Client: The target is a TIR domain-containing protein from Capnocytophaga, possibly just one domain of it: MKRKVFYSFHFDNDNWRAGQVRNMGVVEGNQPVSGNKWEEVKQSETSIKKWIDDNLKDKSCLIVLIGEKTSERKWVKYEIERAWELGKAVCGIYIDRLENSSGEQSLKGKNPLPSYMPIFETKYRSSKYAYNDIKNNITNLVEKAIQVRKIYR

The starting design is a 63-residue minibinder: MDMTAEELAKYLFEKAKEELPGLSSSERRAFNREVGRILSENQEAFEIFMNKYGPEYWEKVYS

Backbone model:
Amino acid sequence: MKRKVFYSFHFDNDNWRAGQVRNMGVVEGNQPVSGNKWEEVKQSETSIKKWIDDNLKDKSCLIVLIGEKTSERKWVKYEIERAWELGKAVCGIYIDRLENSSGEQSLKGKNPLPSYMPIFETKYRSSKYAYNDIKNNITNLVEKAIQVRKIYR
Amino acid sequence: MDMTAEELAKYLFEKAKEELPGLSSSERRAFNREVGRILSENQEAFEIFMNKYGPEYWEKVYS
Repeated sequence: MKRKVFYSFHFDNDNWRAGQVRNMGVVEGNQPVSGNKWEEVKQSETSIKKWIDDNLKDKSCLIVLIGEKTSERKWVKYEIERAWELGKAVCGIYIDRLENSSGEQSLKGKNPLPSYMPIFETKYRSSKYAYNDIKNNITNLVEKAIQVRKIYR
Repeated sequence: MDMTAEELAKYLFEKAKEELPGLSSSERRAFNREVGRILSENQEAFEIFMNKYGPEYWEKVYS
């Protein structure tokens, strides 16, 4: 049975990369892509927090997709902290080696996670090999994150 | 000549099924970049494409 995950990412820069990870089909990542646009929409903070909470409730893990500007997202810190408060596993994946819709890789972004939360960084610079490396490792990353969550109960 | 987002998403996936098997790895990535360019201009088509065709499509691109 696949783990249910919530993907957090910078929509404008990384939606194509996030789509690739979501569609690897290895974990059950069902969160709406548009929900990661909070920095671009004018809604109350209460409404945004409720949406985040509602979408985290049935998930086992938050996966932060770390692109060039992910750590600059206003809501990324809330998502990380709230997932942890709700007892969810949290981990990160560097996605700078995946191509955007224009075929471009990006610069490596800053990791917004606390040091005790696990991350995966592909060893490959090639977008094809990076894609397959992430696909082959995402389940193990999520299970490691679940083990870490249990330690910090 | 105007396609709906659903028609565009389907059209792109059917073209991929037709063309990707005969392409080299680098040619498949070039094909994928053109698909990405087209979908970058139509958010609704992007969402439909990724939700309906994504797993099958990405396996063909990077297989």

Where do they meet?

Consultant: The binder's second and third helices face a helical stretch of the target that includes Phe11, Asn15, Trp16, Arg22 and Asn23. Target Val33, Ser102 and Tyr131 lie around it. All the structures and outcomes here are computed, not measured.

Client: Take R33F/L39G/E47R. Binder Arg33 rests on target Ser102 and Gly103, Leu39 on Trp16, and Glu47 on Val33. Is it correct that this design is predicted to outperform the start?

Consultant: Incorrect; it underperforms, with no reliable placement on the target. Glycine removes a hydrophobic contact and can loosen a helix, but any of the mutations could be responsible.

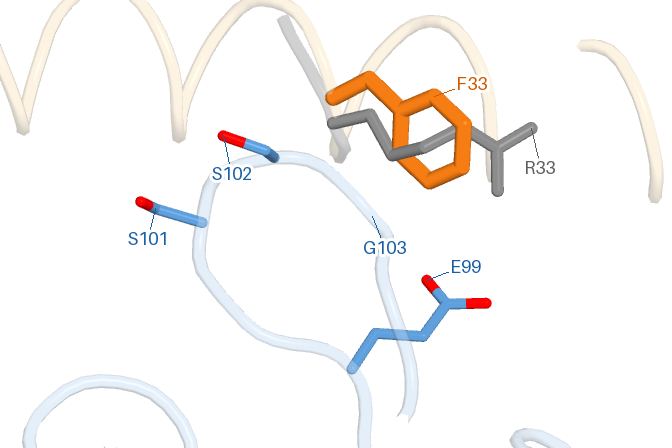
R33F near target Ser101, Ser102 and Gly103, with the old side chain gray, the new one orange and target residues blue. These views use one predicted model apiece and draw its polar contacts as dashes; a bond that most other predictions lack is treated as absent in the text.

Client: How is predicted binding affected by V35E/L39M/N51K? Val35 grazes target Trp16, Leu39 lies against it, and Asn51 hydrogen-bonds to target Arg22.

Consultant: Negatively, and its position is uncertain. Lysine may repel Arg22, and glutamate may suit Trp16's ring poorly. The start remains the working design.

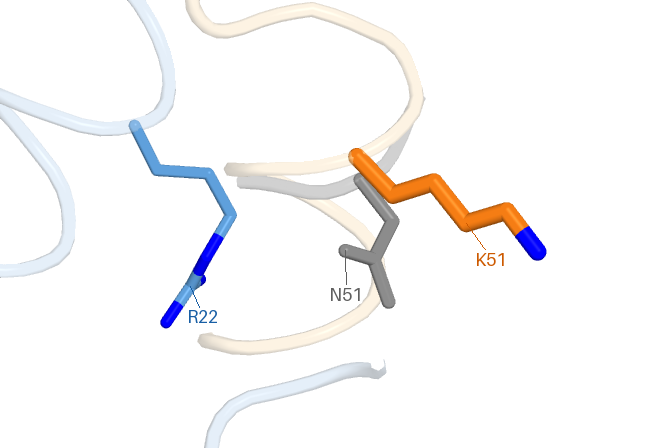
N51K beside target Arg22.

Client: In G36K/Q43Y/Y62L, Gly36 skims target Trp16 and Ser101, Gln43 meets Phe11, and Tyr62 covers Ser127, Lys128 and Tyr131. Would it be expected to bind better or worse?

Consultant: Worse, with no dependable docking. Lysine may not fit where glycine sits, though the other mutations cloud that reading.

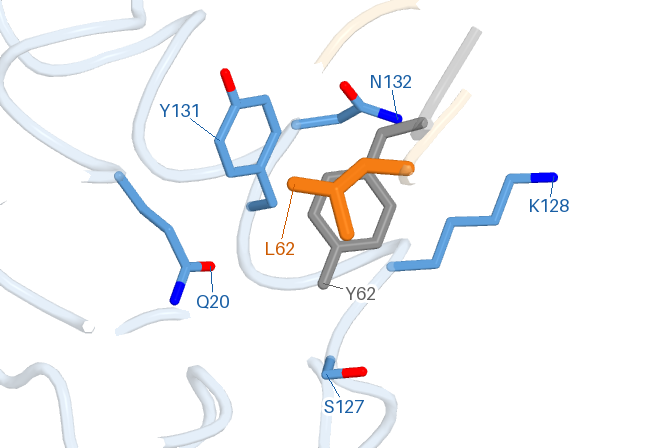
Y62L with target Ser127, Lys128 and Tyr131.

Client: N32Y/L39D/E47Q changes Asn32, which brushes target Trp16, along with Leu39 on Trp16 and Glu47 on Val33. Is it predicted to beat the working design?

Consultant: No, it underperforms, and the arrangement is unresolved. Aspartate plausibly pays a price for shedding water against an aromatic ring.

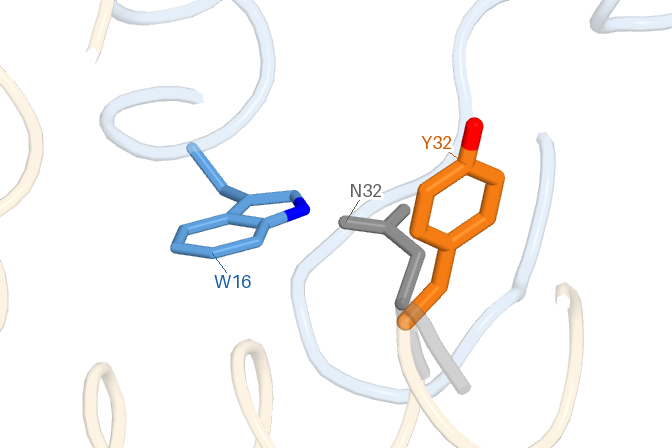
N32Y near target Trp16, with the variant laid onto the earlier design's pose.

Client: What does G36A/M50E/W58F do to predicted binding? Gly36 is close to target Trp16. Met50 lies on Trp16 and Gly19, its backbone bonded to Asn23, and Trp58 contacts Trp16, Gln20 and Tyr131.

Consultant: It weakens it, leaving no trustworthy complex. I suspect the charge replacing Met50, since the surface beneath is largely nonpolar.

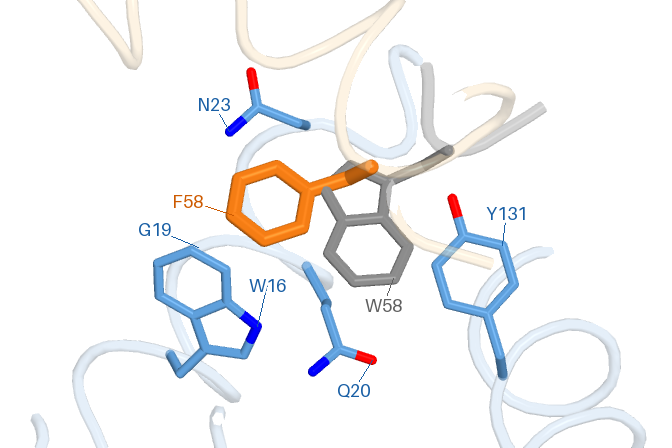
W58F among target Trp16, Gln20 and Tyr131.

Client: Would M50R/Y62Q be modelled as better or worse? It replaces Met50 over target Trp16 and Gly19, and Tyr62 beside Lys128 and Tyr131.

Consultant: Worse, again without a clear binding position. Opposite charges at position 50 both appear in weaker designs, suggesting a nonpolar preference, though neither is tested alone.

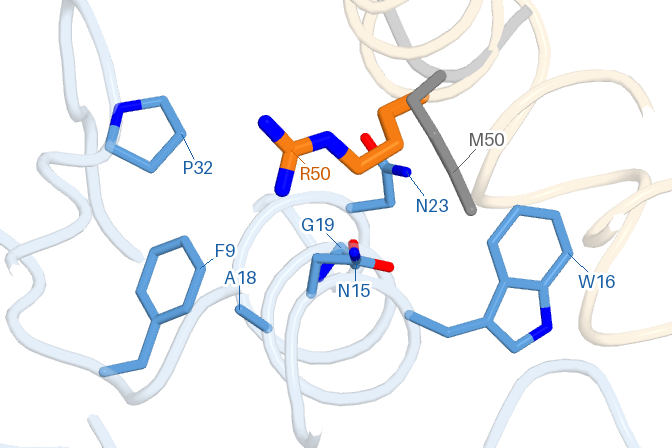
M50R near target Trp16, Gly19 and Asn23.

Client: With F46M/E47Y, Phe46 starts against target Asn15 and Trp16, and Glu47 against Val33. Is it correct that predicted binding improves?

Consultant: Incorrect; it is on par, so the working design stays. Met46 keeps Trp16 but loses Asn15, while Tyr47 trades Val33 for a hydrogen bond to target Gln31. The gains and losses may cancel.

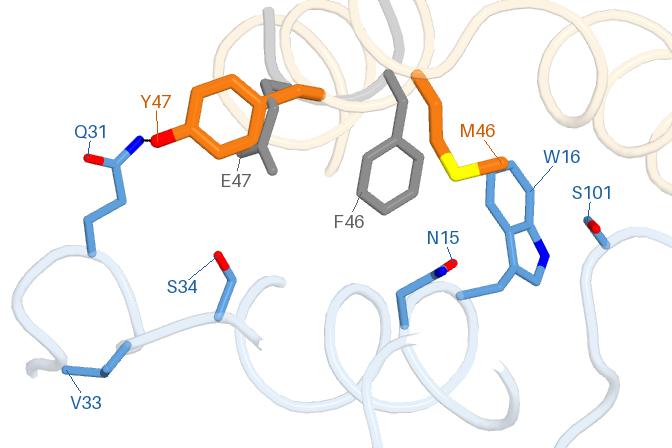
F46M/E47Y with target Asn15, Trp16, Gln31 and Val33.

Client: How does N51Q/Y62V affect predicted binding? Asn51 bonds to target Arg22, and Tyr62 rests on Ser127, Lys128 and Tyr131.

Consultant: Negatively, with no convincing fit. Glutamine keeps the amide but lengthens its reach, which might misalign it with Arg22. Valine is also poorly suited to a helix.

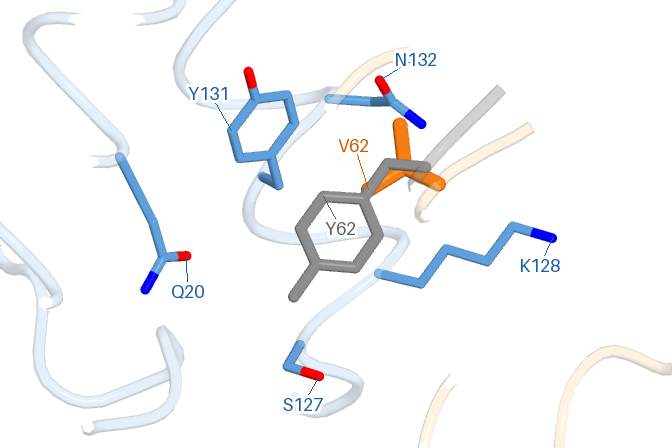
Y62V near target Ser127, Lys128 and Tyr131.

Client: In S25E/L39I/E47L, Ser25 has no lasting target contact, Leu39 touches Trp16, and Glu47 touches Val33. Is the prediction better or worse?

Consultant: Neither; about the same, and it is not kept. Ile39 and Leu47 preserve those contacts, probably because both offer nonpolar surface. Glu25 only brushes target Lys128, and binder Asn51 moves its hydrogen bond from Arg22 to Gln31.

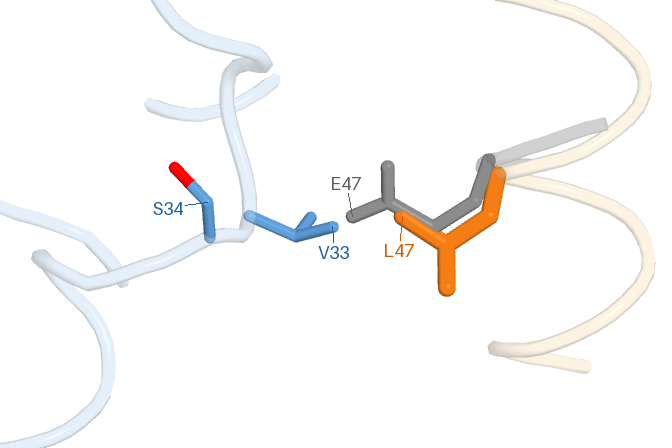
E47L beside target Val33 and Ser34.

Client: Is Q43A/F46D predicted to outperform the working design? Gln43 leans on target Phe11, and Phe46 on Asn15 and Trp16.

Consultant: No, it falls behind and has no settled placement. Alanine shortens one side chain, while aspartate puts a charge where a ring meets Trp16. Either could cost packing.

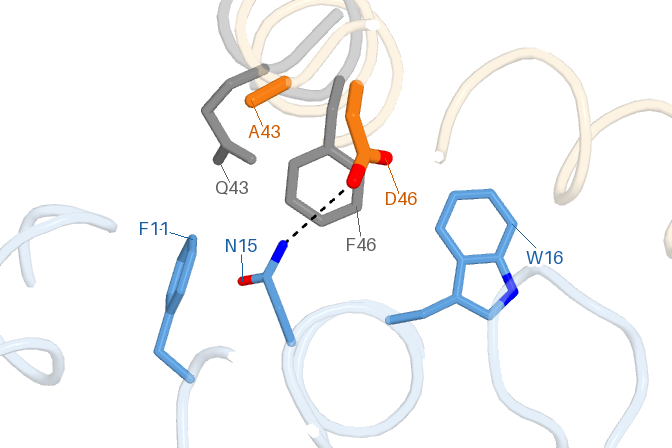
Q43A/F46D near target Phe11, Asn15 and Trp16.

Client: How is predicted binding affected by S40K/N51D/W58F? Ser40 grazes target Ser101, Asn51 bonds to Arg22, and Trp58 meets Trp16, Gln20 and Tyr131.

Consultant: It isn't, really, so the start stays. Lys40 still only grazes Ser101, Asp51 forms a salt bridge with Arg22, and Phe58 keeps the tryptophan's partners. A smaller aromatic ring seems sufficient there.

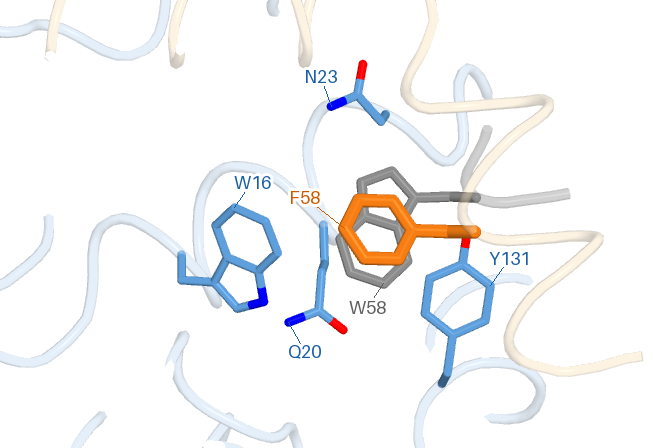
W58F with target Trp16, Gln20, Asn23 and Tyr131.

Client: Would Q43K/M50L/Y62F be expected to bind better or worse? Gln43 contacts target Phe11, Met50 covers Trp16 and Gly19, and Tyr62 lies by Tyr131.

Consultant: Worse, and where it sits is unclear. Leucine is nonpolar but branched, so it may not fit like methionine. Lys43 could also be repelled by target Lys37.

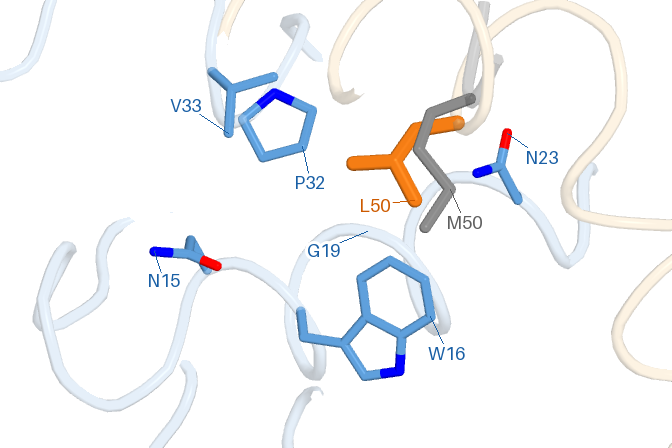
M50L near target Trp16, Gly19 and Asn23.

Client: For R33K/F46Y/P55Q, Arg33 touches target Ser102 and Gly103, Phe46 touches Asn15 and Trp16, and Pro55 touches Asn23. Is it correct that this outperforms the working design in the prediction?

Consultant: Correct, by a large margin, and it becomes the working design. Tyr46 keeps the ring contacts and adds hydrogen bonds to the side chain and backbone of target Asn15. Lys33 stays on Ser102, and Gln55 on Asn23. The new hydroxyl is a plausible cause, but removing proline may also steady the helix, so the credit cannot be divided.

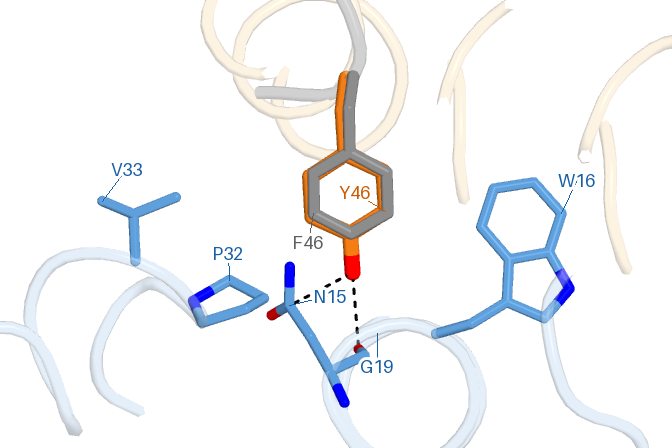
F46Y with target Asn15, Trp16 and Gly19.

Client: From there, how does N32W/Q55T affect predicted binding? Asn32 lightly touches target Trp16 and Glu99, and Gln55 rests on Asn23.

Consultant: Negatively, so it is dropped. Trp32 only skims Glu99 and Ser101, while Thr55 bonds to the backbone of Asn23. Binder Glu47 gains a salt bridge to Arg22, and Tyr62 loses Ser127 but bonds to Gln20. These contacts don't explain the decline.

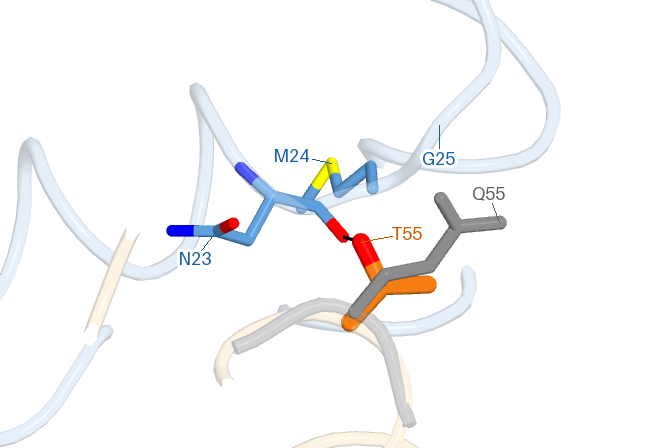
Q55T beside target Asn23, Met24 and Gly25.

Client: Is Q43E/W58F modelled as better or worse? Gln43 now just brushes target Phe11, Asn15 and Val33, and Trp58 sits against Trp16, Gln20 and Tyr131.

Consultant: Better, and both mutations carry forward. Glu43 forms a salt bridge with target Lys37, and Phe58 retains the same partners. Binder Tyr62 again gives up Ser127 and bonds to Gln20. The charge pairing may drive the gain, since W58F also appears in an earlier design that merely ties, but that is an inference.

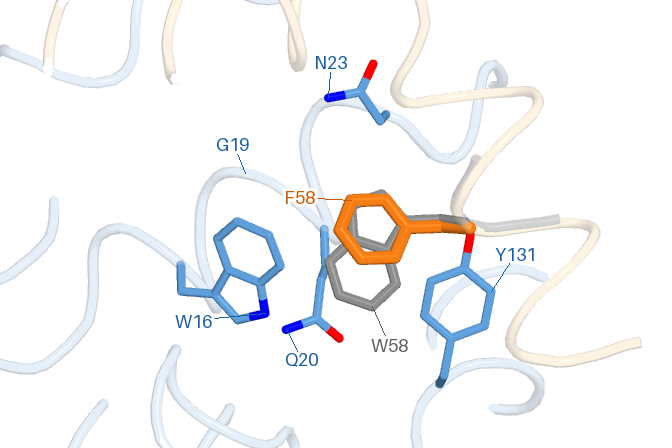
W58F against target Trp16, Gly19, Gln20 and Tyr131.

Client: K33E/G54E replaces Lys33, on target Ser102, and Gly54, just within reach of Asn23. Is it predicted to outperform the working design?

Consultant: No, it underperforms badly, with no credible docking. The reversed charge at position 33 may be unwelcome near target Glu99, or position 54 may lack room for a side chain.

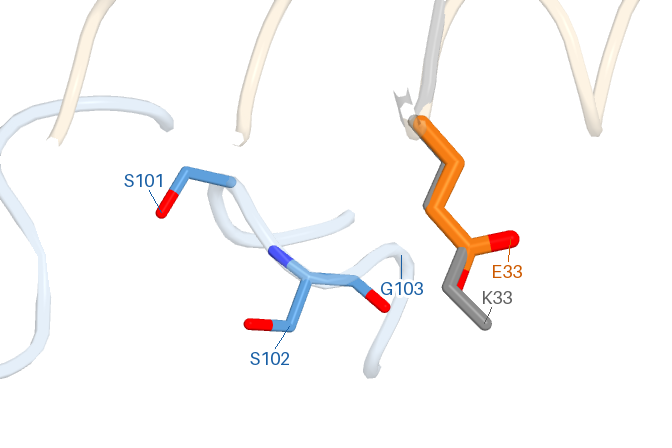
K33E near target Ser101, Ser102 and Gly103, with the variant laid onto the earlier design's pose.

Client: How is predicted binding affected by D2N/Y62G/S63A? Asp2 has no steady partner. Tyr62 bonds to target Gln20, contacts Lys128 and Tyr131, and bonds through its backbone to Asn132. Ser63's backbone bonds to Lys128.

Consultant: Positively, making this the working design. None of the new residues holds a steady target contact. Elsewhere, binder Asn32 and Val35 settle against Trp16, and Lys33 forms a backbone-to-backbone hydrogen bond with Ser101. Leu39 and Tyr46 lose Trp16, and Tyr46 loses its bond to the Asn15 side chain. Freeing the tail may let the binder reseat, though the contacts alone don't explain the gain. The earlier losses involving Tyr62 therefore don't show that it is needed.

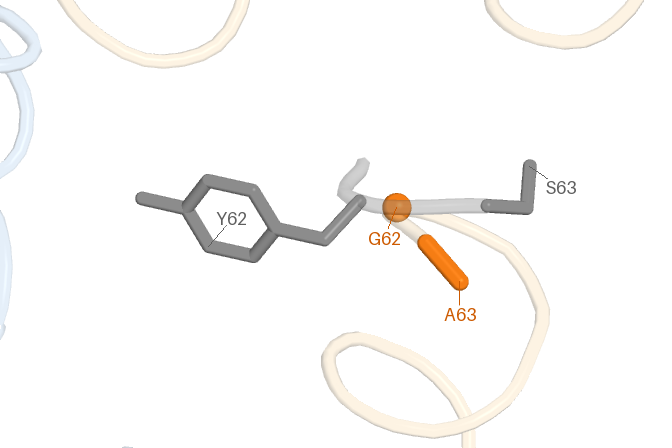
Y62G/S63A, with the old binder laid onto the new pose and no target residue close enough to be drawn.

Client: Would N32Q/E47A be expected to bind better or worse? Asn32 lies against target Trp16, while Glu47 makes a salt bridge with Arg22 and touches Val33.

Consultant: Far worse, so it is set aside. Gln32 leaves Trp16 and only grazes Ser101, and Ala47 just skims Gln31 and Val33. Binder Ser40 loses a hydrogen bond to Asn15, and Met50 loses contact with Arg22. The missing salt bridge may matter, but tyrosine and leucine are tolerated at position 47 in the starting design, so lost bulk or the change at 32 could count too.

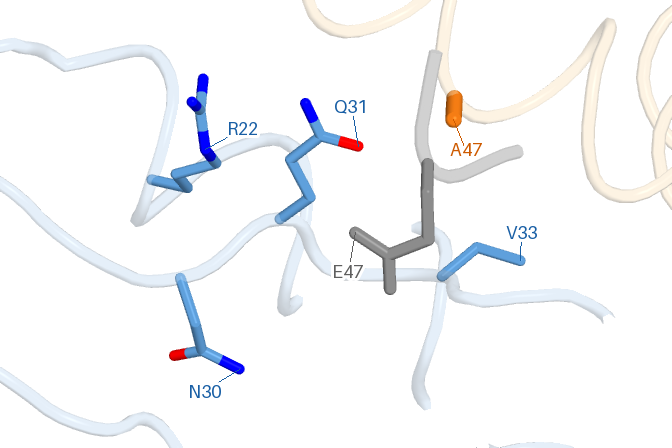
E47A with target Arg22, Gln31 and Val33.

Client: In S40N/G54A/Q55E, Ser40 bonds to target Asn15, Gly54 grazes Asn23, and Gln55's backbone bonds to Asn23. Is it correct that predicted binding improves?

Consultant: Incorrect; it drops sharply, and the working design stays. Asn40 keeps the bond and Ala54 presses against Asn23, but Glu55 retains only a faint contact. Binder Met50 comes off Trp16, and Asn51 loses its packing against Gln31. Even a methyl group at position 54 may nudge the helix away, which would fit the loss with G54E, though neither mutation is isolated.

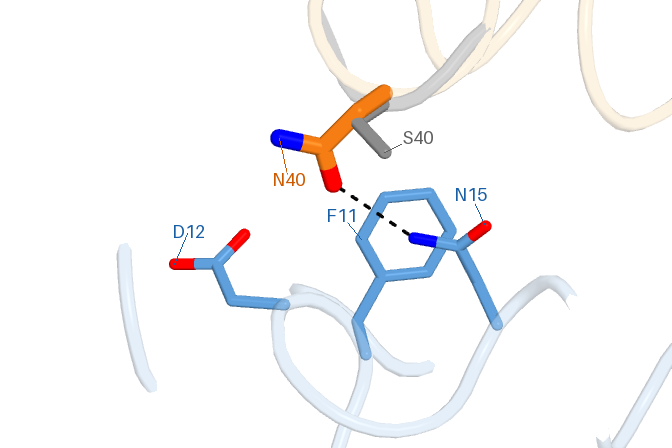
S40N near target Phe11, Asp12 and Asn15.

Client: Which design is best overall?

Consultant: The one combining R33K/F46Y/P55Q, Q43E/W58F and D2N/Y62G/S63A. It is predicted to bind far better than the start, with a confidently modelled interface. Its sequence is: MNMTAEELAKYLFEKAKEELPGLSSSERRAFNKEVGRILSENEEAYEIFMNKYGQEYFEKVGA

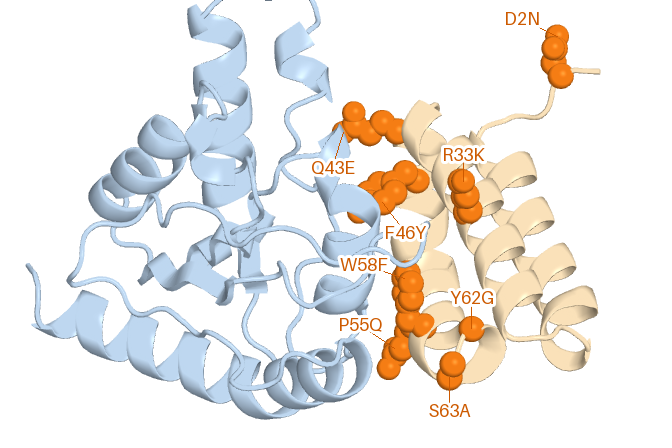
The whole final complex, with the target pale blue, the binder pale orange and side chains that differ from the start as orange spheres.

Client: What does this target want from a binder?

Consultant: The predictions favor snug cover for target Trp16, supplied by binder Asn32, Val35, Met50, Tyr57 and Phe58. That means an unbranched nonpolar chain at 50 and an aromatic ring at 58. At 46 they favor tyrosine, whose ring meets target Phe9 and Phe11 while it hydrogen-bonds to the backbone of Asn15.

Around that core, they favor acids facing the target's basic residues: Glu43 near Lys37, Glu47 with Arg22, and Glu59 with Lys135. Polar contacts complete the fit, with binder Lys33 at Ser101 and Ser102, Ser40 at Asn15, Asn51 at Arg22 and Gln31, and Gln55 at Asn23. Position 62 needs no large side chain.

They disfavor charges at 39, 46 and 50, positive residues at 43, 47 and 51, an acid at 33, larger residues at 32, and replacing Gly36 or Gly54. Each of these warnings comes from mutations made in combination, so treat them as leanings of the predictions.